Substitutions in an antibody Fv directed at a bacterial clan AA aspartic protease

The binder covered a surface of a bacterial clan AA aspartic protease formed mainly by β-strands, where aromatic and aliphatic side chains lay beside polar and charged ones. All structures and binding effects were predicted by computation, and none was measured experimentally.

Target sequence: MMTGVVNAALEASLRLSVEDTHGQVHEVEVILDTGFNGFLPLSSTVIGTLGLPWLYRQQGQLADGNLRVLDVFAASILWDGQRRTVEVEALDAQPLIGMALMRGYELRVHVQPGGVVTIAAVP

Starting Fv: VH: QVQLVQSGAEVKKPGASVKVSCKASGYTSRNAIIHWVRQAPGQGLEWMGYILLKYSYPKYNEKFKGKATMTSDTSASTAYMELSSLRSDDTAVYYCARHSDSSAGFAYWGQGTTVTVSS VL: DIVMTQSPSTLSASVGDRVTITCKASQSVEKYLAWYQQKPGKAPKLLISDADNLASGVPSRFSGSGSGTEFTLTISSLQPDDFATYFCQQTLILPLTFGQGTKLEIK

A model of the two together, with the target as the first chain:
């Protein structure tokens, strides 16, 4: 089970452990976005700092409705106590967690500032 | 310099399986991405998918899902591709390939592995 | 899937000729296009990446140009070693796709 907190802007937030190219773990604050069907969008700056390997490009529709070509990278993260390889979409915005990453998990959010965010494996 | 060395030619009967290997050596890091490309006799090139060696993380061309299984042995810097339920139209040369650090063009190719499926 | 279409399918030419091969994409691939040379029984060899970047060790008589949906490979003065089959490939998005090939033959 993983936990996070709702911030003052009413966003469900979580601190996520992401490995760099040398195997060192960095914490990244991410926002849960059930409207995004990808894995883990991170900024180009964060991707570059962590040295994440490039995989491919894909077309994706962003929140503004525009179709864009996005670079996709690989990362190893700590997810529910386990190392997990995930795809990282390069987006110059605050880091997100999408529905693809949360697949197989129940998301519970007490929607108020300081409210608890809970992500638990579905039995 | 970077080299990709593939396993030798295989002759198989319909319904069998085959596993092709591709060993990366030279300047290649364990973060290498190994692509697989096939070429049927007298035909063009067809991209099958790739595997990221470090995590044994494959991505498939939809056309080959269920036919091909890509795996890796990171400690040996080796990618594998297994083809199942072979048919005569799986007869081809299978290449592994790697892009350079600076572009997505395939700068490095294995020598190819000929797989022949005949009764 | 992005369809890559090459023209001509076969080209006959003499040593010293200037040759141009065209590759069309079914949608824009920006500049993300590679060219390969392949001889019988051999693996393809990268000639050009990103439309116009000559690969290491490739003779300067080879050049590439274009962007979006139309691309060309030019050989300024054919040498005997240049008779081969040439392929374009879009490297923009998955699945990666190749043109059907252009066979360059001695006239």
């Amino acid at each position: 089970m993983m936990t996070g907190v709702v911030n003052a802007a009413l966003e469900a937030s979580l601190r996520l452990s992401v490995e760099d190219t040398h195997g060192q773990v960095h914490e990244v604050e991410v926002i849960l976005d059930t409207g995004f069907n990808g894995f883990l969008p991170l900024s180009s700056t964060v991707i570059g700092t962590l040295g994440l390997p490039w995989l491919y490009r894909q077309q994706g529709q962003l929140a503004d409705g525009n179709l864009r070509v996005l670079d996709v990278f690989a990362a190893s993260i700590l997810w529910d106590g386990q190392r997990r390889t995930v795809e990282v979409e390069a987006l110059d915005a605050q880091p997100l967690i999408g529905m693809a990453l949360m697949r197989g998990y129940e998301l519970r959010v007490h929607v108020q500032p300081g409210g608890v965010v809970t992500i638990a494996a579905v039995p | 310099q970077v080299q990709l060395v593939q396993s030798g030619a295989e002759v198989k009967k319909p319904g069998a399986s085959v596993k092709v290997s591709c060993k990366a050596s030279g300047y290649t890091s364990r973060n290498a991405i190994i692509h697989w490309v096939r070429q049927a006799p007298g035909q063009g090139l067809e991209w099958m998918g790739y595997i990221l060696l470090k995590y044994s993380y494959p991505k498939y061309n939809e056309k080959f899902k269920g036919k091909a299984t890509m795996t890796s042995d990171t400690s040996a810097s080796t990618a594998y591709m297994e083809l199942s339920s072979l048919r005569s139209d799986d007869t081809a040369v299978y290449y592994c390939a790697r892009h350079s650090d600076s572009s997505a063009g395939f700068a490095y190719w294995g020598q190819g592995t000929t797989v022949t499926v005949s009764s | 899937d992005i369809v890559m279409t090459q023209s001509p399918s076969t080209l006959s030419a003499s040593v010293g000729d200037r040759v141009t091969i065209t590759c069309k994409a079914s949608q824009s691939v920006e500049k993300y296009l590679a060219w390969y040379q392949q001889k019988p029984g051999k693996a393809p060899k990268l000639l050009i990446s990103d439309a116009d970047n000559l690969a290491s060790g490739v003779p300067s008589r080879f050049s590439g140009s274009g962007s979006g949906t139309e691309f060309t490979l030019t050989i300024s003065s054919l040498q005997p070693d240049d008779f081969a089959t040439y392929f374009c490939q879009q490297t923009l998005i998955l699945p990666l796709t190749f043109g059907q090939g252009t066979k360059l033959e001695i006239k």

Residues were numbered sequentially along each chain, not by an antibody convention. The starting Fv was the first working design, and each new design was made from, and compared with, the working design of the time.

Design 1 carried light-chain L92→V/I93→V/L94→F in CDR-L3. L92 had grazed target R57 and V69, I93 had lain along target R57, Q58 and Q59, and L94 had rested on target Y56. The result was a large predicted loss. No reliable binding geometry emerged, suggesting that side-chain shape mattered in this loop even when hydrophobicity was preserved.

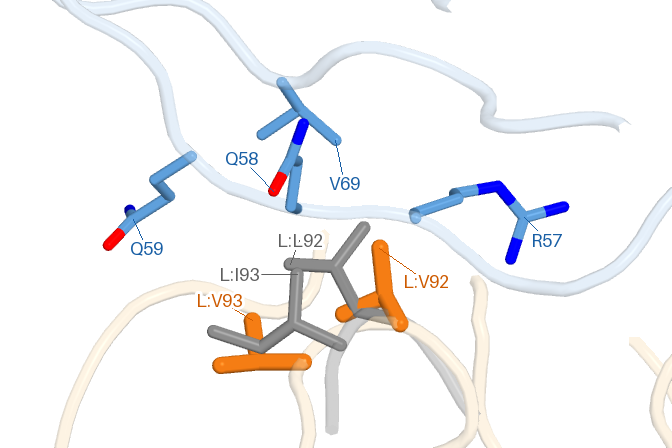
Light-chain L92→V/I93→V, superimposed on the earlier pose, near target R57, Q58, Q59 and V69, with old side chains gray, new ones orange and target residues blue. These views use one predicted model apiece and draw its polar contacts as dashes; the discussion ignores those that don't recur across predictions.

Design 2 introduced heavy-chain N31→F/Y57→H. N31 in CDR-H1 had only brushed target T21, whereas Y57 in CDR-H2 had contacted target T85 and hydrogen-bonded to E87. Predicted affinity decreased sharply, and the Fv could not be placed with confidence. The shorter histidine may have failed to reach the carboxylate, although the bulky phenylalanine could also have contributed.

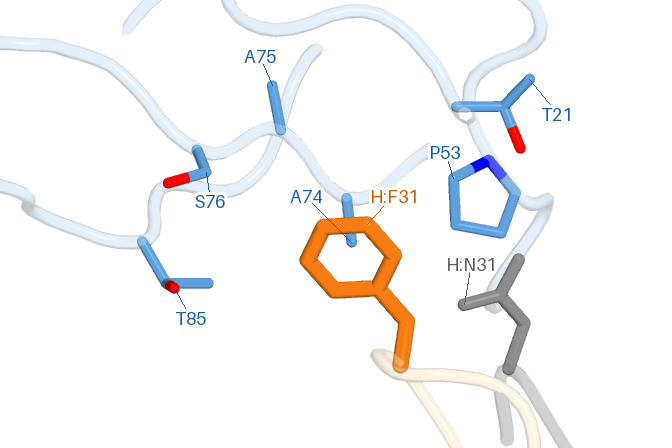
Heavy-chain N31→F near target T21, P53 and S76.

Design 3 combined heavy-chain K59→R with light-chain L92→Q/I93→E. K59 had formed a salt bridge with target E87 and a hydrogen bond with Y56, while the light-chain pair had faced target R57–Q59 and V69. The combination was predicted to be very harmful. With no dependable model of the complex, the cause remained unresolved.

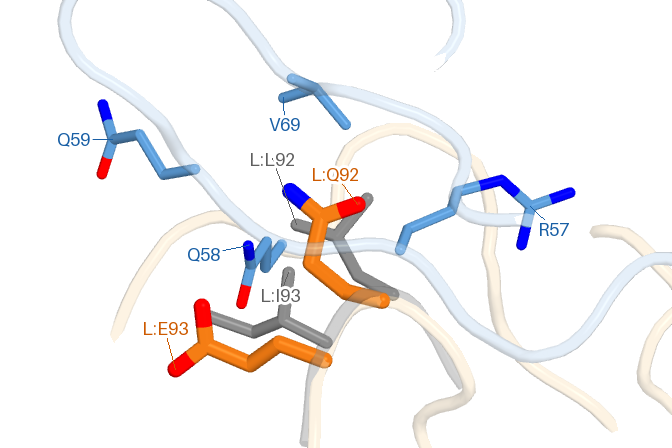
Light-chain L92→Q/I93→E beside target R57–Q59 and V69.

In design 4, light-chain L92→D/I93→Q replaced the same aliphatic pair facing target R57–Q59 and V69. A large predicted loss followed, with no well-defined complex. One possible cost was stripping water from an aspartate beside the target valine.

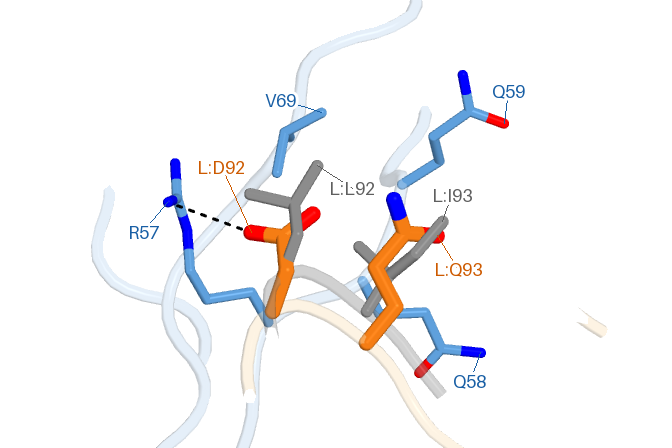
Light-chain L92→D/I93→Q beside target R57–Q59 and V69.

Design 5 contained heavy-chain I33→M/Y55→M. I33 had sat against target L55, and Y55 against target A74, S76 and T85. The pair was predicted to be harmless but offered no advantage and was not retained. M33 reached target W54 as well as L55, and M55 covered target A74, A75 and T85. Flexible methionines apparently supplied comparable nonpolar packing.

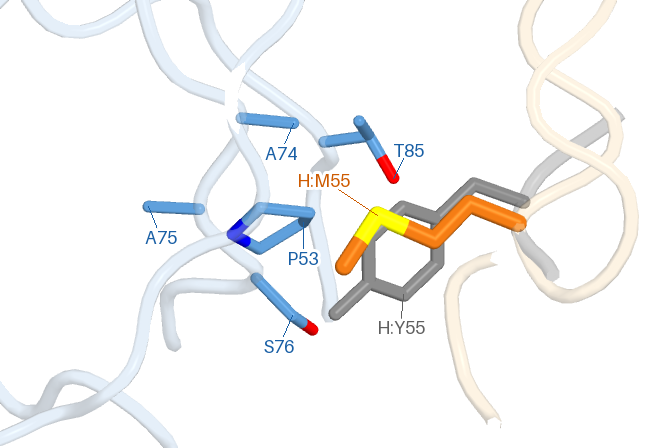
Heavy-chain Y55→M with target A74, A75, S76 and T85.

Design 6 paired heavy-chain Y50→G with light-chain L92→D. Y50 had pressed against target L55 and Y56, while L92 had skimmed target R57 and V69. Predicted affinity fell steeply, and the binding orientation became uncertain. Removing the ring probably left a cavity, but the aspartate was an alternative explanation.

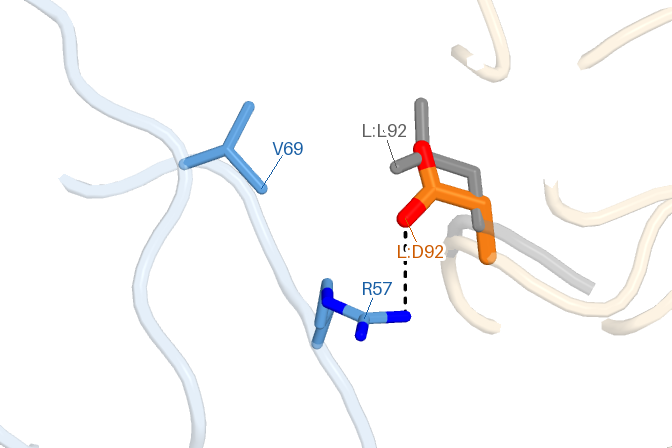
Light-chain L92→D near target R57 and V69.

Design 7 joined heavy-chain A104→F in CDR-H3 to light-chain L94→K. The original residues had contacted target W54 and Y56, respectively. These substitutions were predicted to be strongly harmful, and no convincing complex was obtained. Crowding at the tryptophan or burial of the lysine charge could have been responsible.

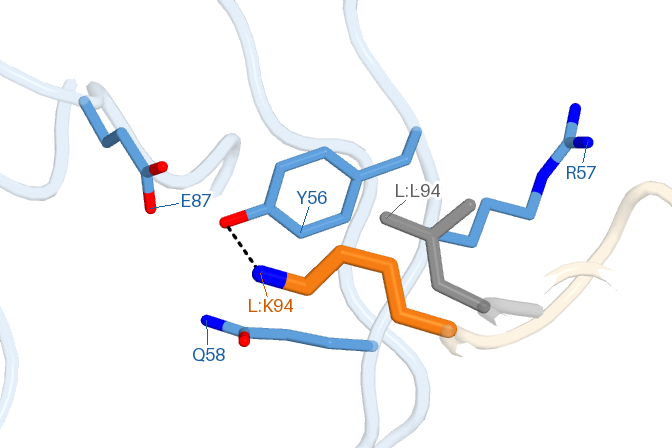
Light-chain L94→K with target Y56, R57, Q58 and E87.

Design 8 comprised heavy-chain Y55→T and light-chain Q27→D/L92→I. Y55 had covered target A74, S76 and T85; Q27 had lightly touched target Q59, as L92 had target R57 and V69. The predicted loss was large, and placement of the Fv was unreliable. Threonine may have been too short for a patch that tyrosine and methionine could span.

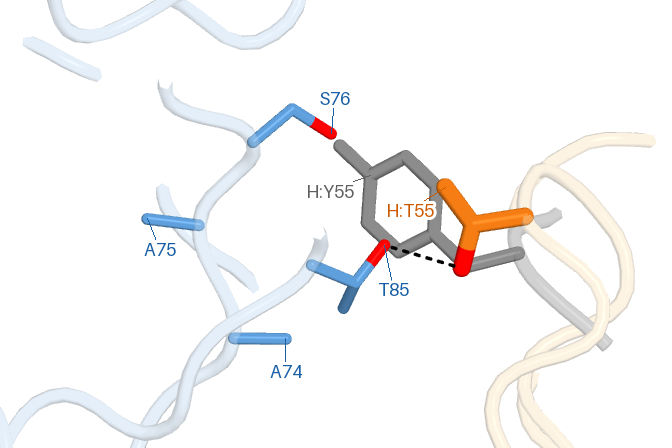
Heavy-chain Y55→T with target A74, A75, S76 and T85.

Design 9 carried heavy-chain I33→V/Y57→L and light-chain L92→T. I33 had contacted target L55, Y57 had engaged target T85 and E87, and L92 had grazed target R57 and V69. Predicted affinity decreased. V33 still met target L55 and T92 settled against target V69, but L57 scarcely reached target T85 and could not hydrogen-bond to E87. That deficit, with packing lost at target A74 and Q58, probably outweighed the added contact.

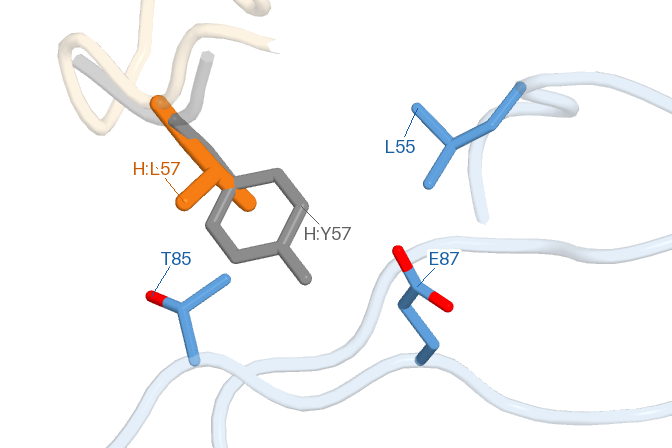
Heavy-chain Y57→L with target L55, T85 and E87.

In design 10, heavy-chain K59→N/A104→M replaced the lysine bonded to target Y56 and E87 and the alanine lying against target W54. There was a large decrease in predicted affinity. No trustworthy contacts could be assigned, but neutral asparagine could not preserve the salt bridge, and methionine may have crowded the tryptophan.

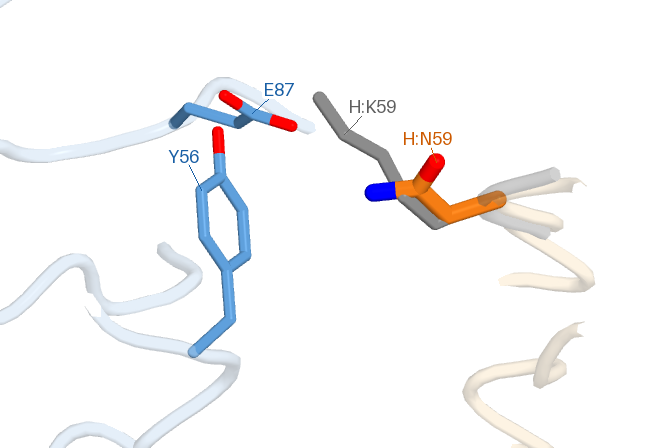
Heavy-chain K59→N with target Y56 and E87.

Design 11 introduced light-chain E30→Y/L92→A/I93→Q. E30 in CDR-L1 had just reached target V69, L92 had brushed target R57 and V69, and I93 had lain along target R57–Q59. This gave a predicted gain and became the working design. Y30 packed against target Q59 and V69 and hydrogen-bonded to the backbone of target L67. Q93 and the backbone of light-chain S28 both hydrogen-bonded to target Q59, while A92 made only glancing contacts. The network around target Q59 plausibly explained the gain, although no substitution was isolated, and Q93 had also been present in design 4.

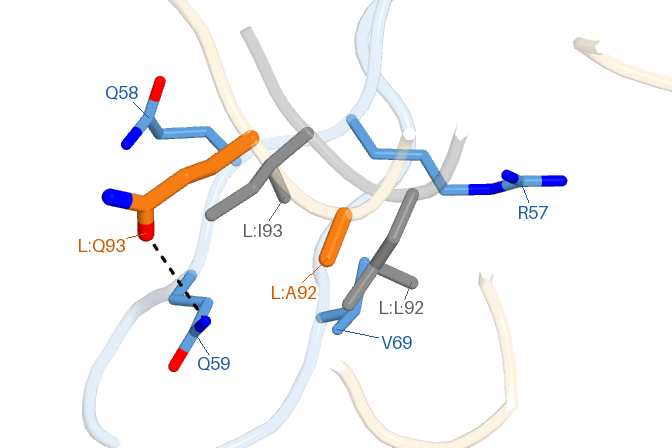
Light-chain L92→A/I93→Q beside target R57–Q59 and V69.

Design 12 added light-chain Q27→S/T91→S. Q27 had marginally contacted target Q59, and T91 had hydrogen-bonded to target R57 through both backbone and side chain. Predicted affinity was essentially unchanged, and neither substitution was kept. S27 made no persistent contact and S91 retained only the side-chain bond, suggesting that the lost interactions contributed little.

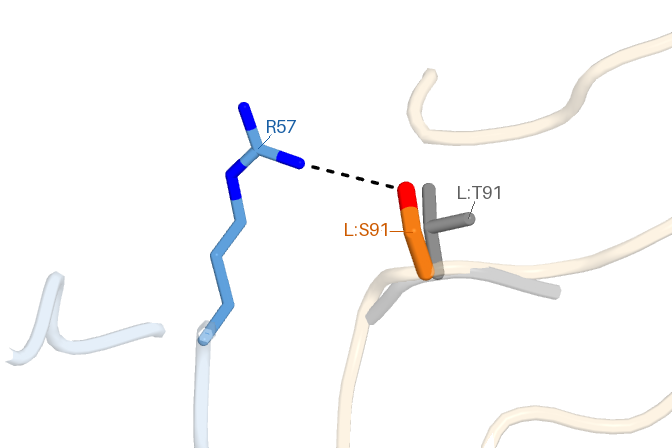
Light-chain T91→S with target R57.

Design 13 combined heavy-chain Y50→F with light-chain Y32→L. Y50 had rested on target L55 and Y56, and Y32 on target R57 and V69. The pair was predicted to be helpful and entered the working design. Both new residues kept those partners. In the light chain, A92 now packed against target Q59 and the L94 backbone hydrogen-bonded to target Q58, whereas T91 lost its bonds to target R57. CDR-L3 may have settled more favorably, or removing a hydroxyl may have eased burial of the heavy-chain ring; the two substitutions were not separated.

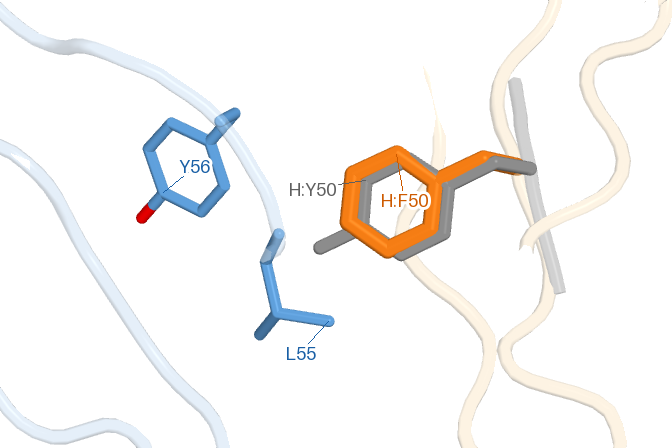
Heavy-chain Y50→F with target L55 and Y56.

Design 14 contained heavy-chain Y55→I and light-chain S28→Y/Q93→S. Y55 had spanned target A74, S76 and T85, the S28 backbone had bonded to target Q59, and Q93 had lain against target Q58 and Q59. A large predicted loss left the working design unchanged. Y28 kept the backbone bond and S93 hydrogen-bonded to target Q58 and the Q59 backbone, but I55 only skimmed target A74 and T85. Reduced packing there and at target Q58 was a likely cause.

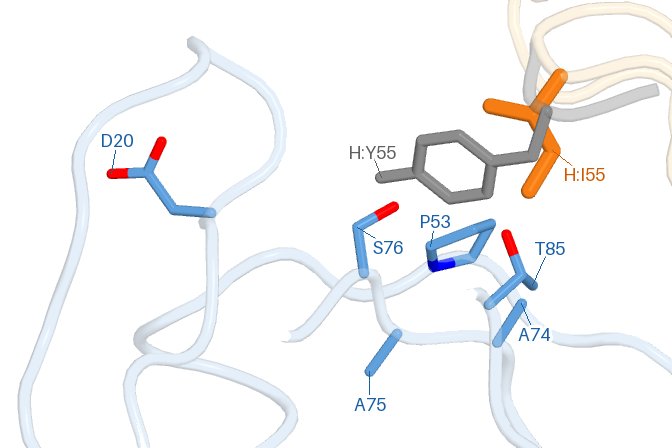
Heavy-chain Y55→I with target A74, A75, S76 and T85.

Design 13 was the best overall, carrying heavy-chain Y50→F and light-chain E30→Y/Y32→L/L92→A/I93→Q. It showed a large predicted gain over the starting Fv, with an interface modelled at moderate confidence.

Final Fv: VH: QVQLVQSGAEVKKPGASVKVSCKASGYTSRNAIIHWVRQAPGQGLEWMGFILLKYSYPKYNEKFKGKATMTSDTSASTAYMELSSLRSDDTAVYYCARHSDSSAGFAYWGQGTTVTVSS VL: DIVMTQSPSTLSASVGDRVTITCKASQSVYKLLAWYQQKPGKAPKLLISDADNLASGVPSRFSGSGSGTEFTLTISSLQPDDFATYFCQQTAQLPLTFGQGTKLEIK

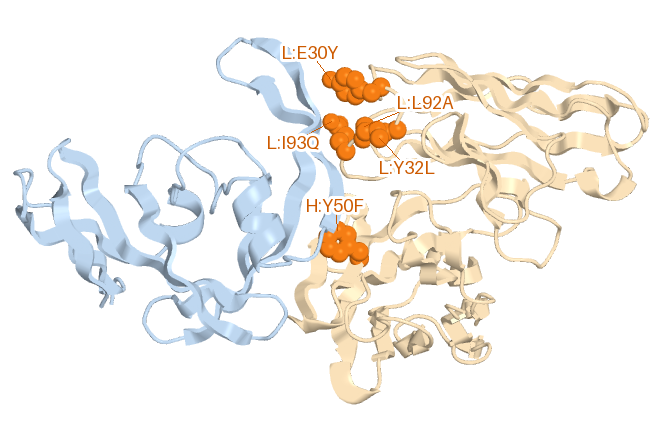
The final complex, with the target pale blue, the binder pale orange and side chains differing from the start as orange spheres.

On the heavy chain, the predictions favored nonpolar cover of target L55 and Y56 by I33, F50 and L52, with H99 against target W54. They also favored keeping a hydrogen-bonding tyrosine at 57 and a lysine at 59 for target E87, and a long side chain, tyrosine or methionine, at 55. On the light chain, they favored Y30, L32, a small A92 and a polar Q93 together around target R57–Q59 and V69, with L94 against target Y56. Changes to avoid, all inferred from combined substitutions, included glycine at heavy-chain 50, β-branched residues at heavy-chain 55, bulk at heavy-chain 104, loss of the bonds to target E87, and charged residues at light-chain 92–94.